The target was a thioredoxin-dependent peroxiredoxin from Alphaproteobacteria.

Target sequence: MREGLRLPSVELPATTGGSIDLSTLEERALLVLYPWTGRPGTPNPPRWDDIPGAHGSTPELEGFRDSAERFENAGIAIFGLSRQDTAWQRELAERLSLSFPLLSDVDDKLWPALGAPTFETGGEIYLKRATLLVENGQVAAVFADIADPAGHATDLLQRLLG

Starting nanobody (VHH), numbered sequentially along the chain: QVQLVETGGGLVQPGGSLRLSCTASGFTSDIITEYWVRQAPGKGLEWLSGIKPDGGYTSYARSVKGRFTISRDNAKNTLYLQMNSLQPDDTAVYFCVKLTTDRELREVDAYWGQGTQVTVSS

In silico complex, binder last:
Amino acid sequence: MREGLRLPSVELPATTGGSIDLSTLEERALLVLYPWTGRPGTPNPPRWDDIPGAHGSTPELEGFRDSAERFENAGIAIFGLSRQDTAWQRELAERLSLSFPLLSDVDDKLWPALGAPTFETGGEIYLKRATLLVENGQVAAVFADIADPAGHATDLLQRLLG
Amino acid sequence: QVQLVETGGGLVQPGGSLRLSCTASGFTSDIITEYWVRQAPGKGLEWLSGIKPDGGYTSYARSVKGRFTISRDNAKNTLYLQMNSLQPDDTAVYFCVKLTTDRELREVDAYWGQGTQVTVSS
Repeated sequence: MREGLRLPSVELPATTGGSIDLSTLEERALLVLYPWTGRPGTPNPPRWDDIPGAHGSTPELEGFRDSAERFENAGIAIFGLSRQDTAWQRELAERLSLSFPLLSDVDDKLWPALGAPTFETGGEIYLKRATLLVENGQVAAVFADIADPAGHATDLLQRLLG
Repeated sequence: QVQLVETGGGLVQPGGSLRLSCTASGFTSDIITEYWVRQAPGKGLEWLSGIKPDGGYTSYARSVKGRFTISRDNAKNTLYLQMNSLQPDDTAVYFCVKLTTDRELREVDAYWGQGTQVTVSS
């Protein structure tokens, strides 16, 4: 992933219904890459505790939910991206009352062209945590090495707006 | 040495057909997905169609569904894209892409071919 990378034209299923092609967006957007979110009563993927950066997607998305109005007022849309399917993502989006779409890359259409780093456990591939600022169909900034997923949205607000 | 080689491009009239091939060699890792993308002059990449090797699952972009068919021949280690009802806006360089995993190193790699030119013009 690098600044200046042109987003490919792909349609990804969205929790808000239908499909979204990020390459056609006219506004600025944050693309929040996250590995995986669980559900109450379901186990984590194998060796989850041993993989750096694997935990934290739910509190990260809650942080973006809590800051969503401030991003919207600044003209910045929010999209989540993971390799989970839309049905799985929709359960979380409803439970947390997310105001922004989660996009499913279960078919591996977008992340390879972005050069997004991944990790594997239990026979499944997960996106490493990162956030892209997208402007005019291009990557304008890359935020990686996110040490505090829960505070990430607040940190971005300070970097971008403050 | 890993190689992906696309062939089958060329000049065709509107309404015509072409079959693209992507022959792979040198792969020692497991292939987890294969797909075709294209890049029209002055534009970004456009994802077209994908196929999962172990499940036979196929998917298509809305722009090509019903006209293009992805397939593979495991004996020849070759991925195909049959393109029918071609129109001028299908003119592009077409690339095959293979995603592989090395489970011992826990790495996923994407390999790209060099591309093959398709020109649809009267």

All structures and binding effects here were computed, and experiments would be needed to confirm them.

The first variant was Y35K, at a CDR1 tyrosine that rested against target P112. With Y35K, predicted binding came out far weaker than for the starting design, which remained the baseline. The variant could not be placed on the target with confidence. A charged lysine was probably a poor replacement for an aromatic ring against the nonpolar face of a proline.

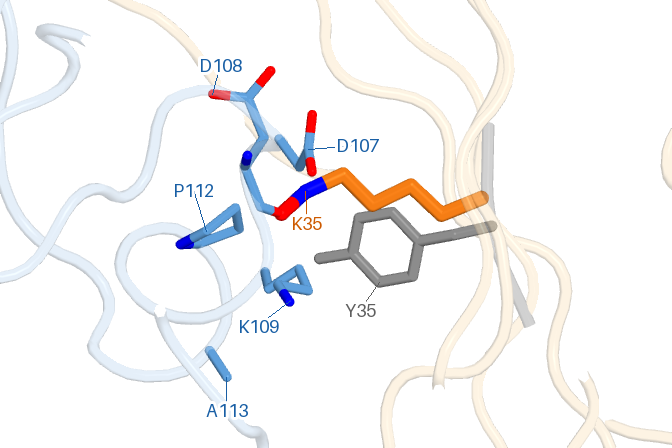
Y35K near target D108, K109 and P112, with the old side chain in gray, the new one in orange and target residues in blue. Each close-up shows one of several predicted models, with close polar atoms joined by dashes; the text goes by what most predictions agree on, which may be fewer bonds.

R103N replaced a CDR3 arginine that formed a salt bridge with target E120. The modelled interaction between the target and this variant suffered badly, and no reliable binding geometry emerged. Asparagine, short and neutral, presumably lacked both the reach and the charge to pair with the glutamate.

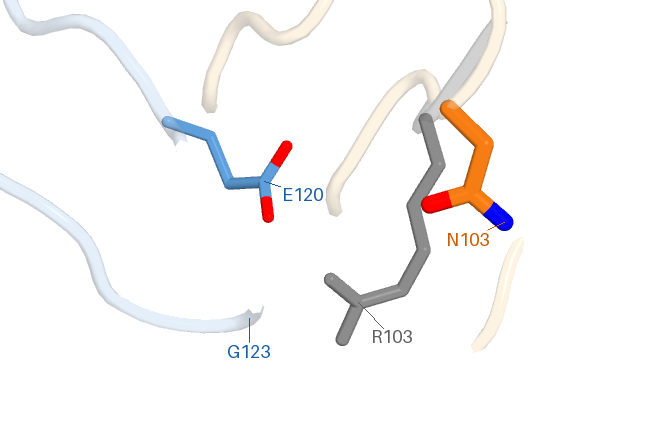
R103N, shown with target E120 and G123.

L99N changed a CDR3 leucine that sat against target D108, W111 and P112. The way I read the prediction, L99N was a large loss for binding. The binder's placement became uncertain. The likely cost was putting a polar amide where the target's tryptophan and proline had been covered by hydrocarbon.

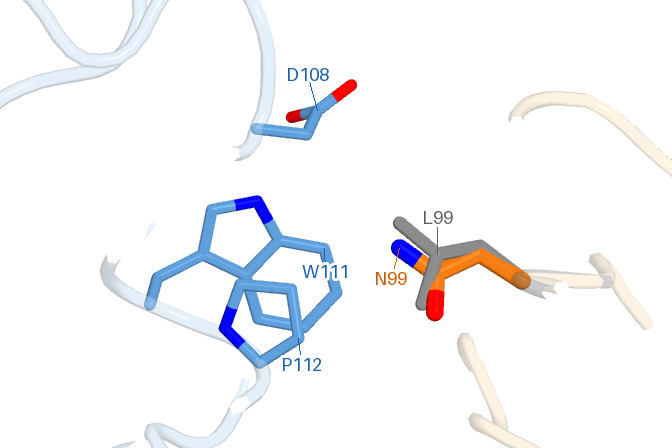
L99N laid onto the baseline pose, with target D108, W111 and P112.

R106Y replaced a CDR3 arginine lying near another positive charge, target R47. When introduced into this binder, R106Y impaired predicted binding. No trustworthy pose was obtained. Removing a repulsion might have been expected to help, so the contacts did not explain this result.

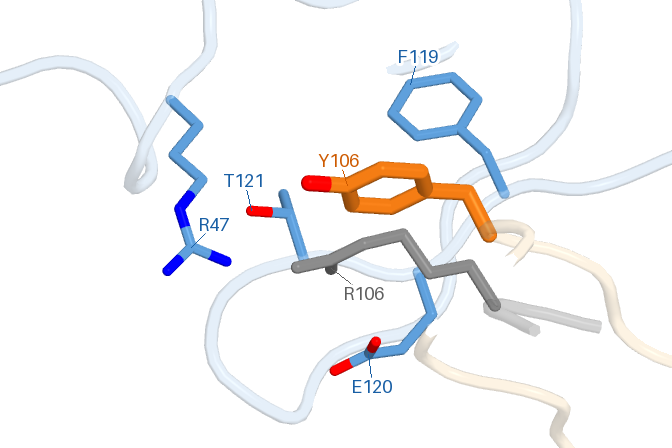
R106Y, shown with target R47, F119, E120 and T121.

Y57R altered a CDR2 tyrosine that leaned on target D107. With Y57R, computed binding came out stronger than for the baseline, and the substitution was carried forward. The arginine only grazed target D107 in this model. A positive charge plausibly suited the acidic patch at target D107 and D108 even without close contact.

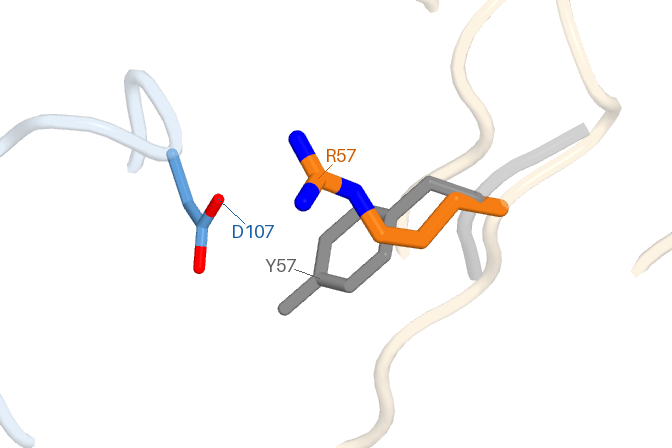
Y57R beside target D107.

I32P/V108T changed a CDR1 isoleucine touching target I125 and a CDR3 valine touching target W111 and I125. The predicted interaction with the target was essentially unaffected, and the pair was not kept. Binder P32 made no lasting contact, T108 retained both of the valine's partners, and binder A110 settled against target P112. Threonine's valine-like shape probably preserved the packing, although opposing effects of the two substitutions could have cancelled.

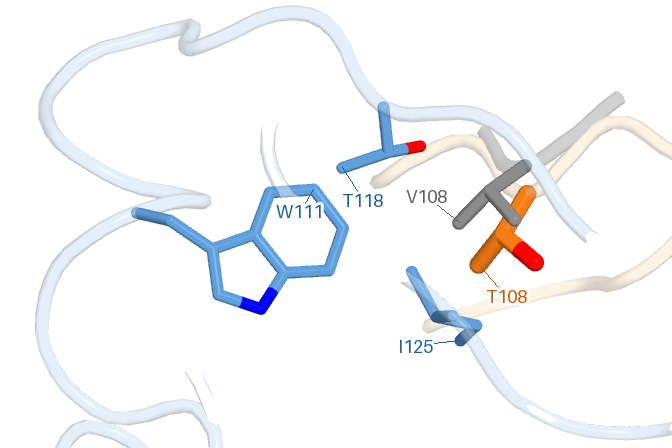
V108T, shown with target W111, T118 and I125.

T101Y/A110Q enlarged two CDR3 residues that only brushed target E120 and P112, respectively. As I saw it, the pair was a large gain for predicted binding, and it joined Y57R in the baseline. Binder Y101 lay against target E120 and I125, while Q110 contacted target P112 and hydrogen-bonded to its backbone. Elsewhere, binder R62 gained a backbone hydrogen bond with target E11, while binder Y35 and V108 lost their contacts with target P112 and I125, respectively. The longer side chains seemed to span gaps that the small ones had left open, but this variant could not apportion the credit.

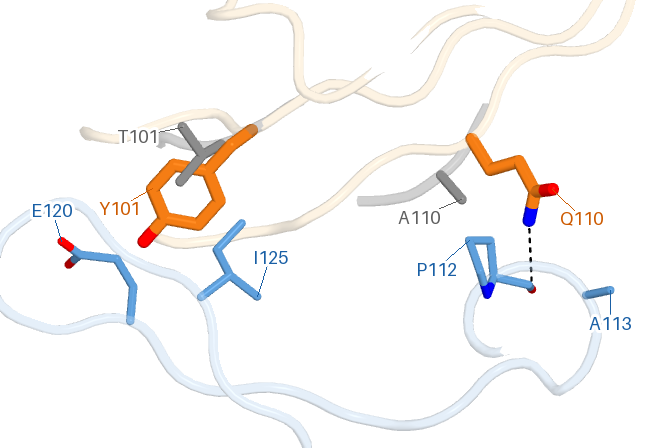
T101Y/A110Q, shown with target P112, A113, E120 and I125.

T33F put an aromatic ring at a CDR1 position in faint contact with target D107 and D108. When introduced into the baseline, T33F severely impaired modelled binding. The complex no longer had a well-defined arrangement. A bulky, nonpolar ring probably fitted poorly beside two aspartates, suggesting that a light contact did not always mean room to grow.

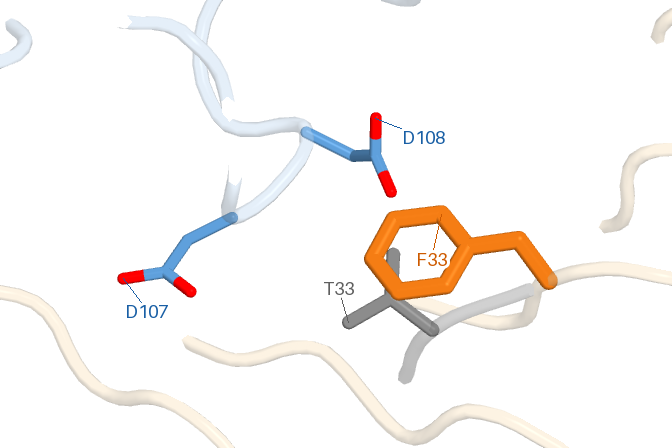
T33F beside target D107 and D108.

Y101A removed the binder ring that covered target E120 and I125, leaving Q110 in place. With Y101A, predicted binding came out far weaker than for the baseline. The alanine had no persistent partner, and binder R62 lost its backbone hydrogen bond with target E11, although binder T33 now touched target D108. This isolated the tyrosine side chain as an important contributor, most likely through its broad packing surface.

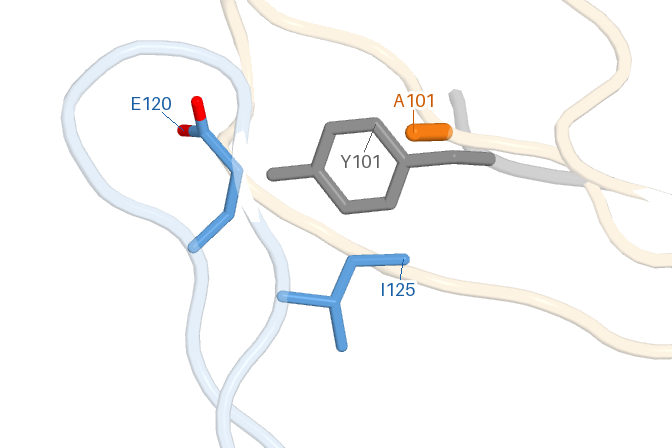
Y101A, shown with target E120 and I125.

K52D/Q110D introduced two aspartates. In the baseline, K52 of CDR2 formed a salt bridge with target D108, touched target D107 and hydrogen-bonded to the backbone of target V106, while lying near the like-charged target R83. Binder Q110 held target P112. The computed interaction between the target and this variant suffered greatly. The binder adopted a different pose, with D52 just reaching target R6 and D110 making no stable contact. Repulsion from the acidic patch and the lost hydrogen bonds were both plausible causes, and neither substitution could be blamed alone.

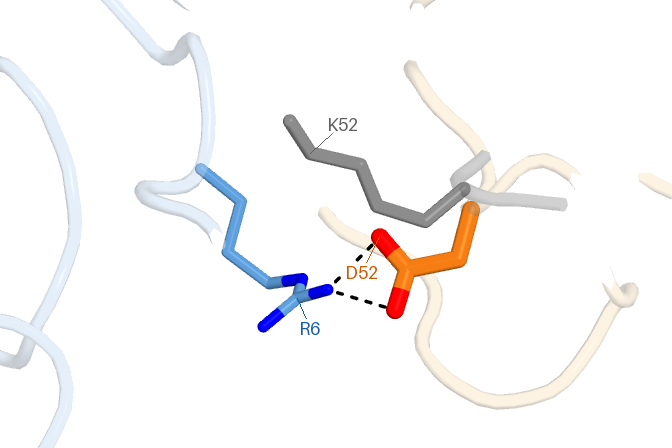
K52D near target R6, with the baseline binder laid onto the new pose.

R57T/L99D replaced the CDR2 arginine, which in this baseline formed a salt bridge with target D107, and the leucine lying against target W111 and P112. I read the prediction as a heavy loss for binding. No dependable pose was found. The pair removed a favorable charge and put a carboxylate at a nonpolar contact, either of which could have been costly.

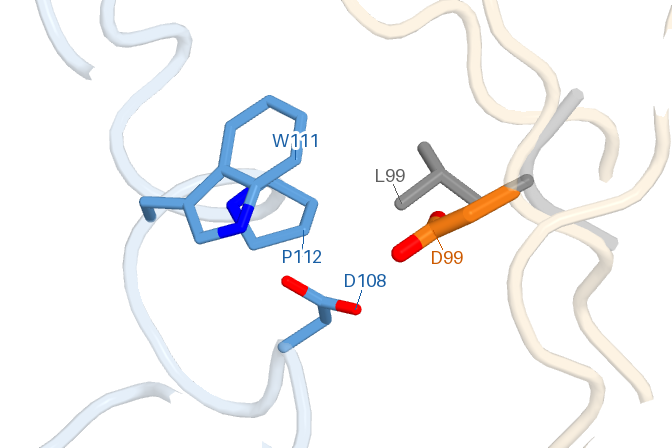
L99D from R57T/L99D laid onto the baseline pose, with target D108, W111 and P112.

R57T alone changed the same partner of target D107 while retaining binder L99. When introduced into this binder, it sharply impaired predicted binding. The threonine made no sustained contact with the target. Since arginine had also outperformed tyrosine here, the position appeared to reward a long, positively charged side chain.

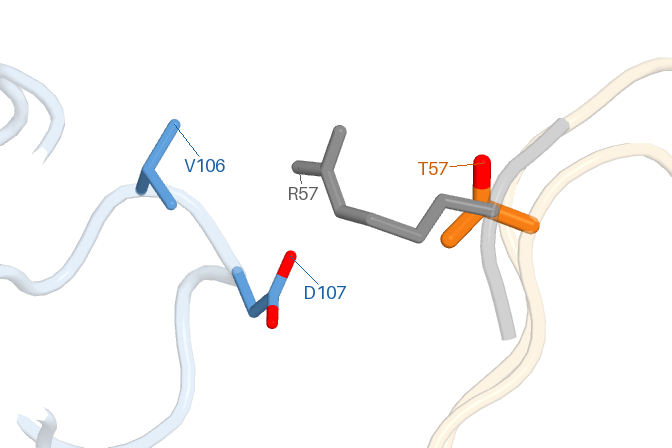
R57T, shown with target V106 and D107.

K52N put a neutral amide in place of the lysine that engaged target V106, D107 and D108. With K52N, modelled binding came out much weaker than for the baseline. The asparagine held none of those contacts, and the backbone hydrogen bond between binder R62 and target E11 disappeared. The lysine's reach and charge apparently outweighed any repulsion from target R83.

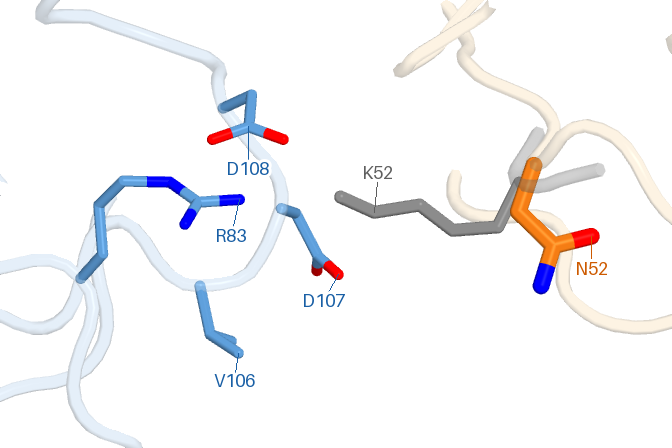
K52N, shown with target R83, V106, D107 and D108.

R57K/L99D exchanged the arginine paired with target D107 for another basic residue, and the leucine on target W111 and P112 for an acid. The predicted interaction with the target suffered severely, and the binder's position was left unresolved. Given the L99N result, I suspected the aspartate, but R57K was never tested alone and lysine's suitability there remained unknown.

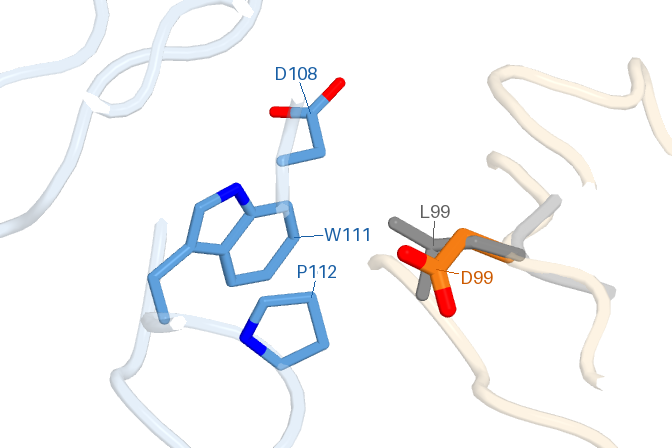
L99D from R57K/L99D laid onto the baseline pose, with target D108, W111 and P112.

D54E/R103K made two charge-preserving swaps, at a CDR2 aspartate with no regular target partner and at the arginine paired with target E120. To my eye, the pair was a loss for computed binding. Neither new residue engaged the target consistently. The salt bridge may have needed arginine's longer reach and forked tip, though a cost from D54E could not be excluded.

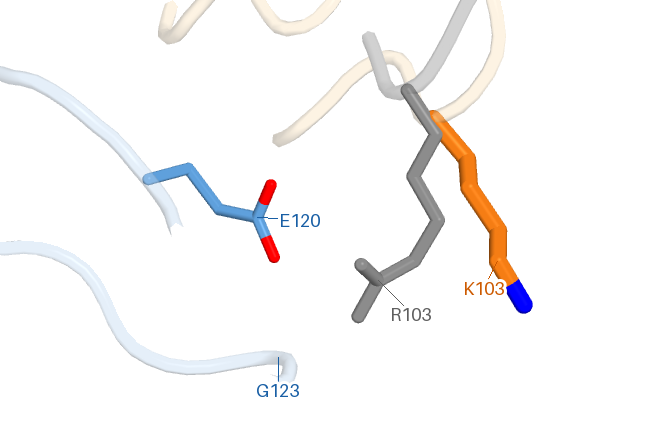
R103K, shown with target E120 and G123.

D30R reversed the charge of a CDR1 residue that had no settled contact with the target. When introduced into this binder, D30R improved predicted binding and was kept. The arginine only skimmed target G123 and I125, but binder T33 and R57 gained packing against target D108 and D107, respectively, and binder R106 no longer lay close to target R47. The benefit may have come from these adjustments or from a better charge match with a largely acidic site.

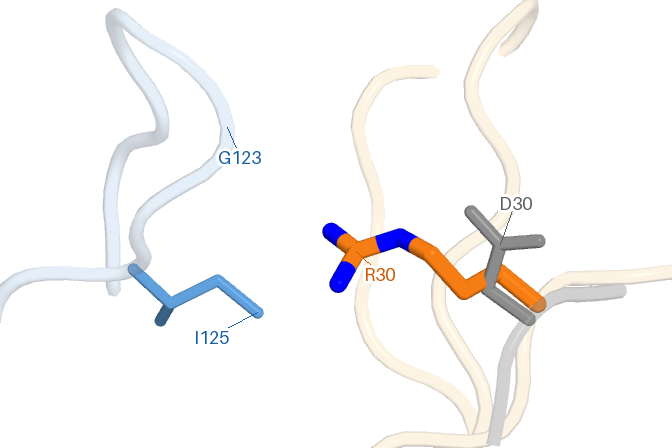
D30R, shown with target G123 and I125.

The best design overall carried D30R/Y57R/T101Y/A110Q and was predicted to bind far better than the start, with a confidently modelled interface.

Final sequence: QVQLVETGGGLVQPGGSLRLSCTASGFTSRIITEYWVRQAPGKGLEWLSGIKPDGGRTSYARSVKGRFTISRDNAKNTLYLQMNSLQPDDTAVYFCVKLTYDRELREVDQYWGQGTQVTVSS

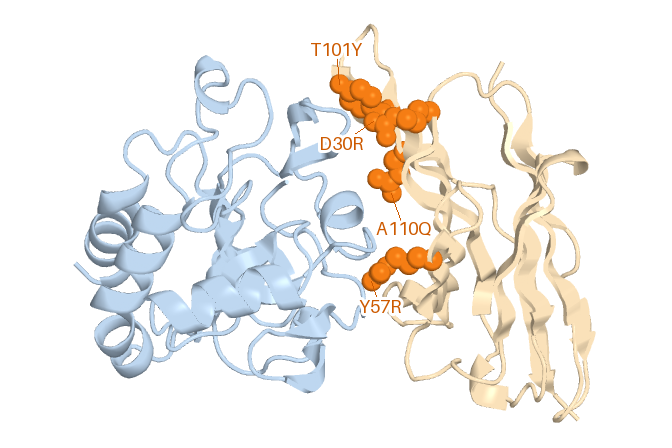
The final complex, with the target in pale blue, the binder in pale orange and the side chains that differ from the start as orange spheres.

Taken together, the predictions favored long, positive side chains facing target D107 and D108, supplied by binder R57 and K52, with a small residue such as T33 alongside. They also preferred arginine to aspartate at peripheral position 30. In CDR3 they favored a nonpolar L99 against target P112 and a large ring at 101 across target E120 and I125. Binder Q110 added a hydrogen bond to the backbone of target P112, though its own contribution was never isolated, and binder V108 covered target W111 and I125. The framework contacts were never varied: binder L45 and W47 formed backbone hydrogen bonds with target S9, and binder R62 engaged target E11.

The predictions argued against polar or acidic residues at binder position 99, short neutral ones at 52 or 57, a bulky ring at 33 and truncation at 101. They also favored keeping binder Y35, R103 and R106: none had a steady contact in the final model, yet every variant that replaced one was predicted to bind more weakly.